Side-chain substitutions in an antibody Fv directed at Immunity protein 27

The site on Immunity protein 27 from Bacteroidota posed a problem of mixed chemistry. Aromatic and aliphatic side chains lay among charged groups, beside a run of glycines that offered only backbone, and a single antibody Fv had to accommodate them all. Every structure and binding outcome described here was computed rather than measured.

Target sequence: MEKEIIGKWIFKNGEVIPDSNCFLIKSMIKNDLKEIKVSEDGWIKQYEDKNGIIWELTYPESHLQGGGPPKLRQIK

Starting Fv: VH: EVQLQQSGPDLVKPGASVKISCKTSGYVFIVDSQHWVKQSHGKSLEWIGGIWPFFDKVSYNQKFKDKATMTVDKSSSTGYMELRSLTSEDSAVYYCTRVGYKTPDYPLMEYWGQGTLVTVSS VL: DIQMTQTTSSLSASLGDRVTITCSASQGISNYLNWYQQKPDGTVKLLIYYASNLQSGVPSRFSGSGSGTDYSLTISNLEPEDIATYYCQQSYKYPWTFGGGTKLEIK

A model of the two together, with the target as the first chain:
């Protein structure tokens, strides 16, 4: 079973707003994950948590506003 | 109204670096992005890259990944682009842009700075 | 990368004319095509987005059309302030790329 957190944009009152999963991903990156790899174009990043688990950050809808909402997926 | 004010023109020597600023005034959305565009004299526009402050994401056109460094100071709403190891090929006007968010399914460079002329000589 | 081509680099027209500027992409871009105007002083302004949508504050004499790989910008009833260089740009895929520009002059 794969763990993944999929962010989405919410359109509310004429604004694009990150959903709760976007804020969760941001909090994990800041507080719990250490960046270990970035692709040449910057669109794919890998992180390691305190238990040695590898997470991959991608932007599946990169055509959307703000480069699209993020997806964080456990890959190892 | 969103307005972008860029730093003034620079005359610099080959091998040096230059840092261009772009101050945004007006309201910006949480998921906005700032982009940089190069225009050499008599030539077309080239997208250098974009910065998405919400996730501290930076993406470069591969042509510029070894030339340019983009940063943002969120507290002052000011973006920066540093160009390093300057040569005559770096002489150009550089524009900063902001993506508008009135069309959430379609990012567009809606707002443009006035441009900053960089001249590399001698 | 997606190459954008504007085959006409310079175009002369008379006031009141209808002018069409063309732009082609090296692959389909699904109407992710924008048009910009650059005045002689260097000021750049968005005119058209998503192939045919007129940006707020842009005069209705500007229109965009096209699909797939082939797009055009039309200026009806040409006015003196329309002297500028016009660029197409695709936003379908990074890196975003621009056409070579078409300089419009009044004869």
């Amino acid at each position: 079973m794969e763990k993944e957190i999929i962010g989405k944009w919410i359109f509310k009152n004429g604004e694009v707003i990150p959903d709760s999963n976007c804020f969760l991903i941001k909090s994990m990156i800041k507080n719990d994950l250490k960046e270990i790899k970035v692709s040449e174009d910057g669109w794919i990043k890998q992180y390691e948590d305190k238990n040695g688990i590898i997470w991959e950050l991608t932007y599946p809808e990169s055509h959307l506003q703000g480069g699209g909402p993020p997806k964080l997926r456990q890959i190892k | 109204e969103v307005q972008l004010q860029q730093s003034g023109p620079d005359l610099v020597k080959p091998g040096a670096s230059v840092k261009i600023s772009c101050k945004t005034s007006g309201y910006v959305f949480i998921v906005d992005s700032q982009h940089w565009v190069k225009q050499s004299h008599g030539k077309s526009l080239e997208w250098i890259g974009g910065i998405w402050p919400f996730f501290d994401k930076v993406s470069y056109n591969q042509k510029f990944k070894d030339k340019a460094t983009m940063t943002v100071d969120k507290s002052s709403s000011t973006g920066y682009m540093e160009l390093r190891s300057l040569t005559s090929e770096d002489s150009a006007v550089y524009y900063c842009t902001r993506v508008g968010y009135k069309t959430p399914d379609y990012p567009l460079m809606e707002y443009w700075g006035q441009g900053t002329l960089v001249t590399v000589s001698s | 990368d997606i190459q954008m081509t504007q085959t006409t680099s310079s175009l002369s027209a008379s006031l009141g004319d209808r002018v069409t500027i063309t732009c082609s992409a090296s692959q389909g871009i699904s109407n992710y095509l924008n048009w910009y105007q650059q005045k002689p002083d260097g000021t750049v302004k968005l005119l058209i987005y998503y192939a045919s949508n007129l940006q707020s504050g842009v005069p209705s004499r500007f229109s965009g059309s096209g699909s797939g790989t082939d797009y055009s910008l039309t200026i009806s009833n040409l006015e003196p302030e329309d002297i500028a260089t016009y660029y197409c740009q695709q936003s379908y895929k990074y890196p975003w790329t621009f056409g070579g520009g078409t300089k419009l002059e009044i004869k």

Numbering is sequential along each chain. Binder residues are labelled heavy or light, and unlabelled residues belong to the target. Each step was compared with the baseline, the best design up to that point. The first baseline was the starting Fv, which could not be placed reliably on the target.

In the heavy W52F variant, the predicted bond with the target was stronger than in the baseline. The Fv now took up a defined position, with heavy Phe52 in CDR-H2 resting against Trp43 and Gly67. The smaller ring may have fitted more easily beside the glycine loop, although there were no earlier contacts to compare. This variant became the baseline.

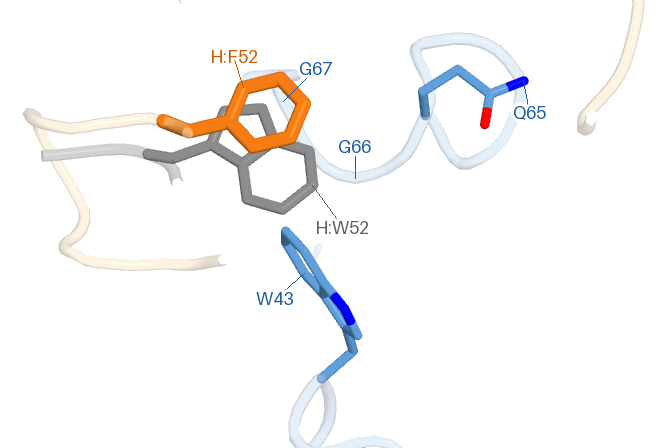
Heavy W52F with Trp43, Gln65, Gly66 and Gly67, the old side chain in gray, the new one in orange and the target's residues in blue. Throughout, dashed lines are the polar contacts of just the one model drawn; a bond that most other predictions lack is treated as absent in the text.

For predicted binding, heavy V31I was neutral. Both side chains at this CDR-H1 position lay against Trp9, Val16 and Pro18, so this nonpolar patch apparently tolerated an extra carbon without rewarding it. Valine was retained.

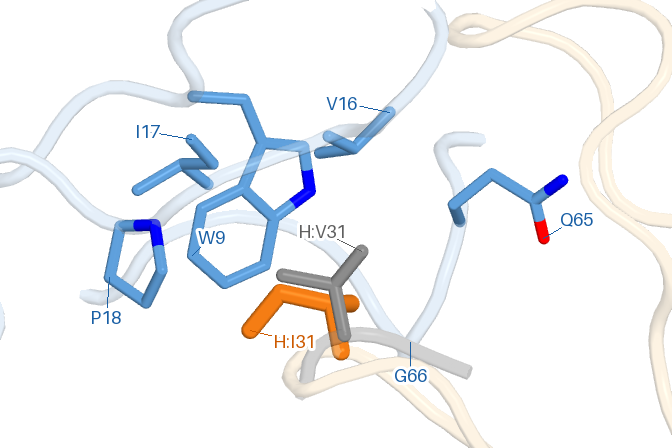
Heavy V31I beside Trp9, Val16, Ile17 and Pro18.

With heavy Y101W, modelled engagement likely remained steady. Heavy Tyr101, in CDR-H3, had touched Val16, and the larger indole also reached Trp9 and Gly68. The added contact brought no evident gain, and the baseline stood.

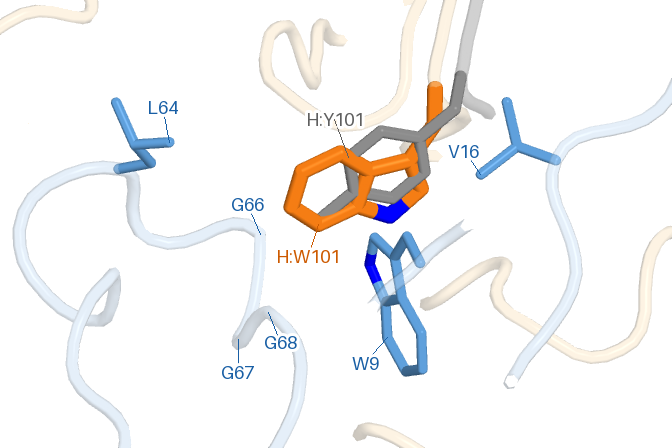
Heavy Y101W with Trp9, Val16 and Gly68.

Heavy F55Y produced looser predicted binding than the baseline and was discarded. Heavy Phe55, in CDR-H2, had nestled against Trp9, Tyr59 and Pro70, whereas the tyrosine variant had no dependable placement. The hydroxyl may have been too long or too polar for these hydrophobic surroundings.

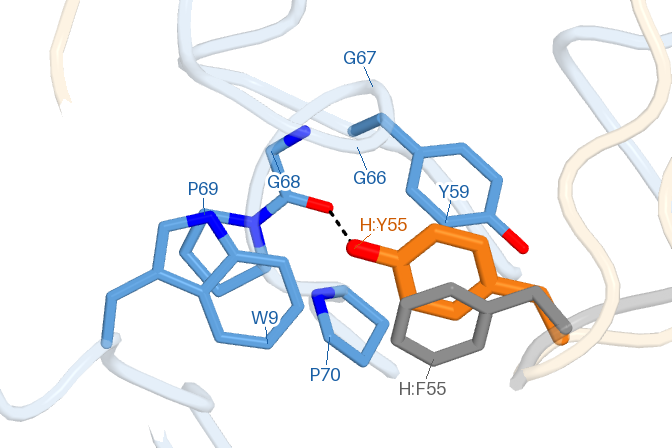
Heavy F55Y among Trp9, Tyr59 and Pro70.

The binder bearing heavy Y101R was expected to stick about as well as the baseline. Arginine gave up the contact with Val16 and only grazed Gln65, while the backbone of heavy Val31 gained a hydrogen bond to Gln65. An aromatic ring thus seemed dispensable here, though tyrosine was kept.

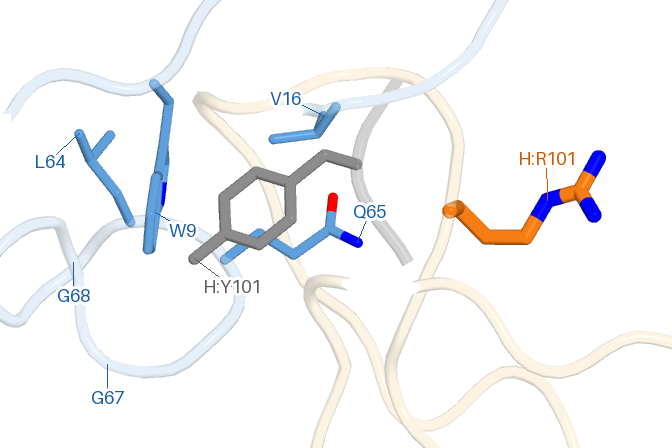
Heavy Y101R with Trp9, Val16 and Gln65.

In the heavy K57S variant, the computed bond was about as strong as in the baseline, which remained in place. Heavy Lys57, in CDR-H2, had hydrogen-bonded to the Gly42 backbone and leaned on Trp43; serine merely brushed Tyr59 and Gly66. The lysine's contacts probably contributed little on balance, as is common for flexible, charged side chains that water also solvates well.

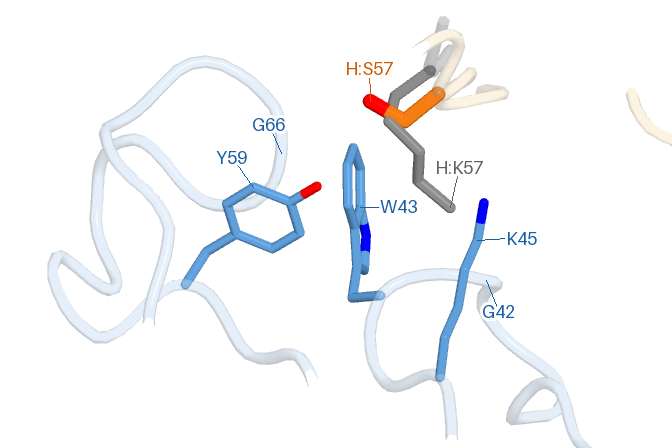
Heavy K57S near Gly42, Trp43, Tyr59 and Gly66.

Heavy F55D was severely detrimental to predicted binding and was rejected. The phenyl ring that had met Trp9, Tyr59 and Pro70 was gone, and no convincing complex emerged. A carboxylate is costly to strip of water, and these neighbours presumably offered little in return.

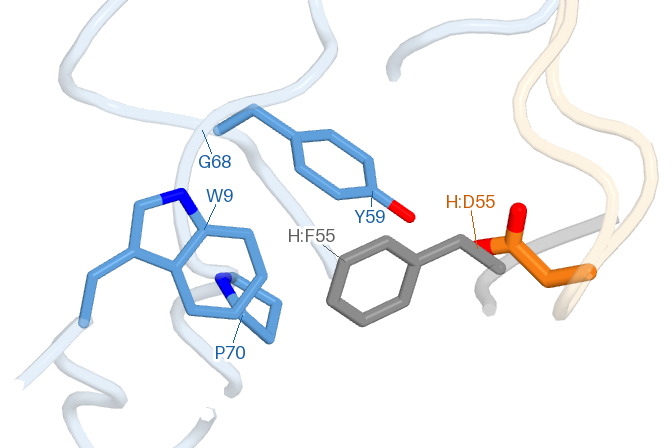
Heavy F55D superimposed on the earlier design's pose, with Trp9, Tyr59 and Pro70.

With heavy F29L + light Y94V, modelled engagement likely intensified. Heavy Leu29, in CDR-H1, lay against Glu15 just as phenylalanine had. In CDR-L3, light Tyr94 had made no lasting contact, but valine packed against His63 and Gly66 and formed a backbone-to-backbone hydrogen bond with His63. Meanwhile, heavy Phe52 lost touch with Trp43, and heavy Pro107 with Leu64. This step alone could not divide the credit, and both substitutions entered the baseline.

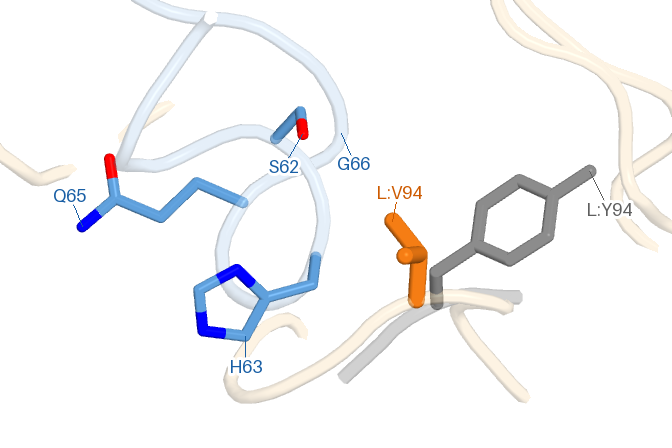
Light Y94V with Ser62, His63, Gln65 and Gly66.

Heavy V31F + heavy K57M produced far looser predicted binding, and neither was kept. Heavy Val31 had fitted against Trp9, Val16, Ile17 and Pro18, and heavy Lys57 had reached Gly42, Trp43 and Tyr59, but the variant could not be positioned with confidence. Since serine had been tolerated at heavy position 57, crowding by the new ring was plausible, although methionine could not be excluded as a cause.

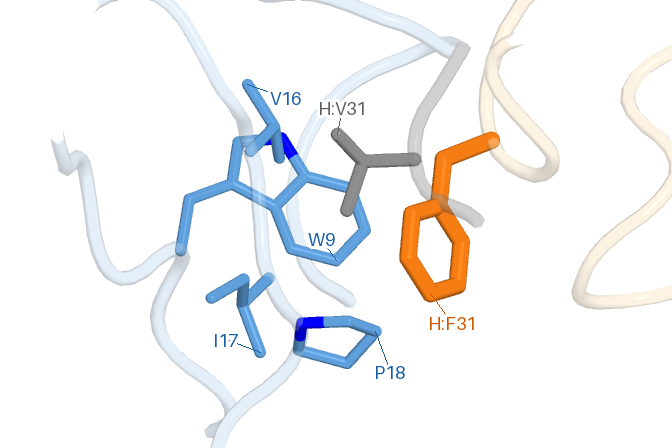
Heavy V31F against Trp9, Val16, Ile17 and Pro18.

The binder bearing heavy V31D + heavy Y101V was expected to stick far worse than the baseline and was set aside. No reliable arrangement remained. Aspartate introduced a charge where valine had met a nonpolar patch, and the short valine replaced a tyrosine that had hydrogen-bonded to Trp9 and packed on Trp9 and Val16. Either change, or both, could have been responsible.

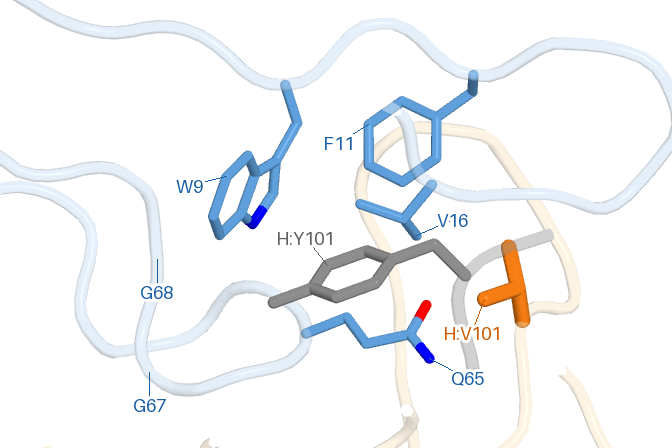
Heavy Y101V with Trp9, Val16 and Gln65.

In the heavy F55L variant, the predicted bond was stronger than in the baseline. Phenylalanine had touched Trp9, Cys22, Tyr59 and Pro70, whereas leucine lay against Tyr59 and Gly67. The neighbouring heavy Phe54 now reached Trp9, and heavy Ser59 moved from Trp43 to Gly66. A smaller hydrophobic residue may have let CDR-H2 settle better as a whole, even though heavy Lys57 came near the like charge of Lys45. Leucine was carried forward.

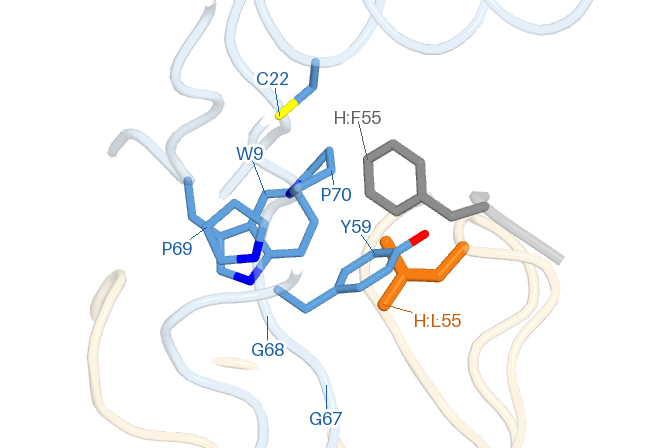
Heavy F55L with Trp9, Tyr59, Gly67 and Pro70.

For predicted binding, heavy V31I + light V94Y was detrimental, and the baseline stood. The Fv shifted on the target. Isoleucine kept most of valine's partners, trading Ile17 for Gln65. Light Tyr94 met Trp43 and Ser62, abandoning valine's packing on His63 and Gly66 and its backbone hydrogen bond, which in this baseline was to Leu64. Heavy Tyr101 also lost its hydrogen bond to Trp9. New interactions, including a salt bridge from heavy Lys65 to Glu40, evidently did not compensate.

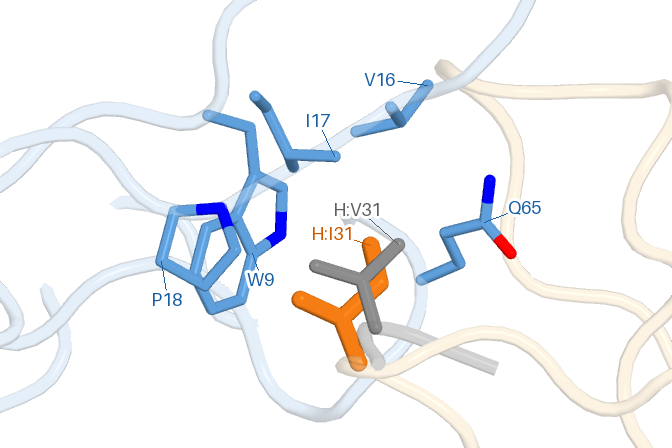
Heavy V31I with Trp9, Val16, Pro18 and Gln65.

With light V94Y alone, modelled engagement likely faded, so valine stayed. Tyrosine touched only Trp43, again forfeiting His63, Gly66 and the backbone bond to Leu64. Light Lys93 also parted from Leu64, heavy Ser59 from Gly66, and heavy Tyr101 lost its hydrogen bond to Gln65. This reversion isolated the value of light Val94, whose compact side chain probably allowed the two backbones to approach.

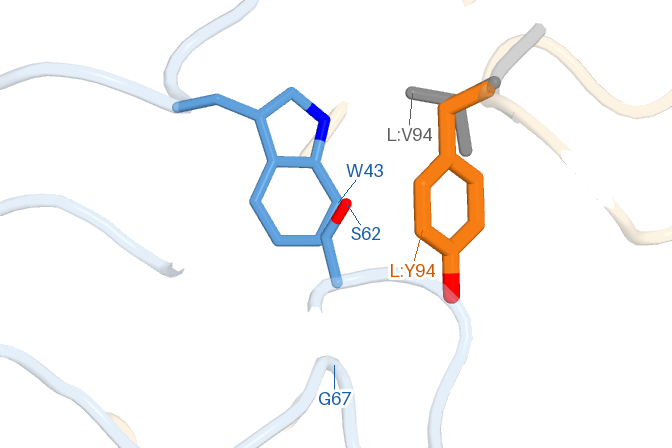
Light V94Y with Trp43, Ser62 and Gly67, the old binder superimposed on the new pose.

Heavy Y101F produced predicted binding roughly equivalent to the baseline's and was not adopted. The ring still lay on Trp9 and Val16, but the hydrogen bonds to Trp9 and Gln65 disappeared, as did the packing on Gln65. Heavy Pro104 and heavy Pro107 also left Val16 and Gln65, respectively. The tyrosine's hydrogen bonds therefore seemed to add little, consistent with the earlier tolerance of tryptophan and arginine.

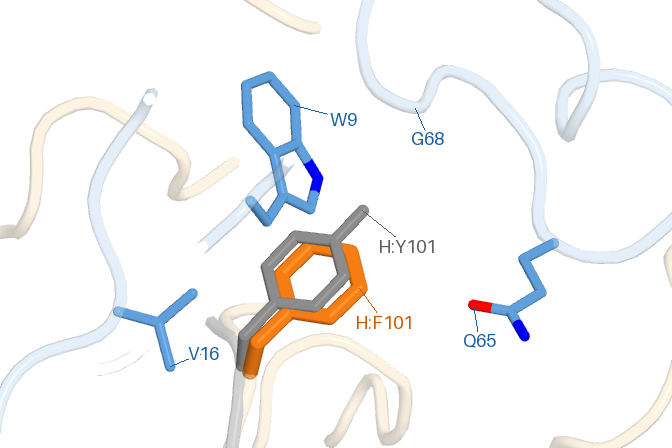
Heavy Y101F beside Trp9, Val16 and Gln65.

The binder bearing heavy K102V was expected to stick worse than the baseline, and lysine was retained. Both residues at this CDR-H3 position only skimmed Phe11, so direct contacts did not explain the result. Heavy Ser59 moved from Gly66 to Trp43, heavy Tyr101 stopped packing on Gln65, and light Lys93 left Leu64. A β-branched residue may have altered the loop's shape and hence the seating of the Fv.

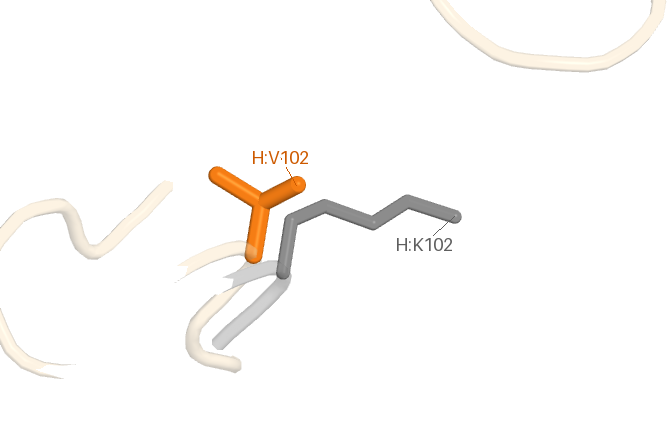
Heavy K102V, with no target residue close enough to be drawn.

In the heavy T103E variant, the computed bond was far weaker than in the baseline, which was again kept. Heavy Thr103 had made only glancing contact with Val16, yet with glutamate the Fv had no trustworthy placement. So slight a contact could not account for the loss; the new charge or a change in CDR-H3 conformation may have been responsible.

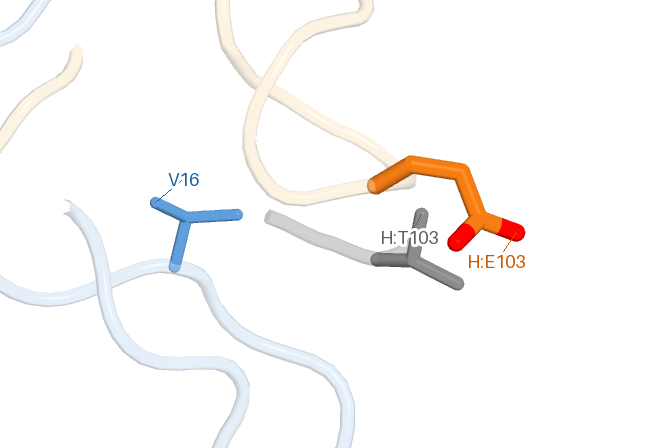
Heavy T103E near Val16.

Heavy L55W was strongly detrimental to predicted binding and was rejected. Where leucine had met Tyr59 and Gly67, tryptophan spread across Trp9, Cys22, Lys26, Tyr59 and Pro70. However, heavy Phe54 lost Trp9 and Cys22, and heavy Tyr101 lost its hydrogen bond to Gln65. The indole appeared to win its contacts by displacing its neighbour, suggesting that space here was limited.

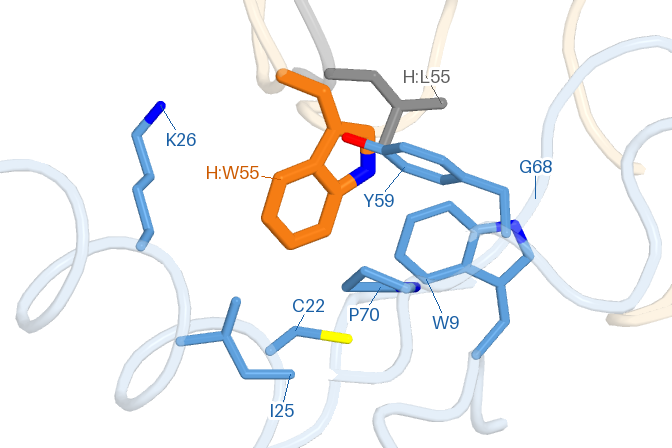
Heavy L55W among Trp9, Cys22, Lys26, Tyr59 and Pro70.

The best design overall carried heavy F29L + heavy W52F + heavy F55L + light Y94V. Its predicted binding was far better than that of the starting Fv, although the modelled interface was only moderately certain.

Final Fv: VH: EVQLQQSGPDLVKPGASVKISCKTSGYVLIVDSQHWVKQSHGKSLEWIGGIFPFLDKVSYNQKFKDKATMTVDKSSSTGYMELRSLTSEDSAVYYCTRVGYKTPDYPLMEYWGQGTLVTVSS VL: DIQMTQTTSSLSASLGDRVTITCSASQGISNYLNWYQQKPDGTVKLLIYYASNLQSGVPSRFSGSGSGTDYSLTISNLEPEDIATYYCQQSYKVPWTFGGGTKLEIK

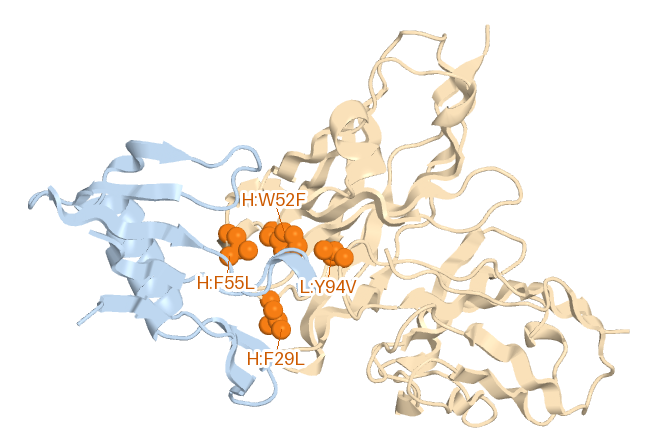
The whole final complex, with the target in pale blue, the binder in pale orange and the side chains that differ from the start as orange spheres.

Taken together, the predictions favored hydrophobic side chains of restrained size around the target's glycine loop: phenylalanine rather than tryptophan at heavy 52, against Gly66 and Gly67; leucine at heavy 55, against Tyr59 and Gly67; and valine at light 94, allowing a backbone hydrogen bond to Leu64. The patch formed by Trp9, Val16 and Pro18 suited valine or isoleucine at heavy 31. Heavy Phe54 spanned Trp9, Pro18, Cys22, Phe23 and Lys26, heavy Pro104 covered Trp9 through Phe11 and Val16, and heavy Asp56 formed a salt bridge with Lys26, but these positions were never varied. Heavy 101 accepted aromatic residues or arginine and heavy 57 accepted serine, while the contribution of heavy Leu29 remained unresolved.

The predictions disfavored tyrosine, tryptophan or aspartate at heavy 55, tyrosine at light 94, valine at heavy 102 and glutamate at heavy 103. Phenylalanine and aspartate at heavy 31 were also suspect, though tested only in pairs. On this surface, the models preferred side chains that left room for their neighbours over those that simply touched more of the target.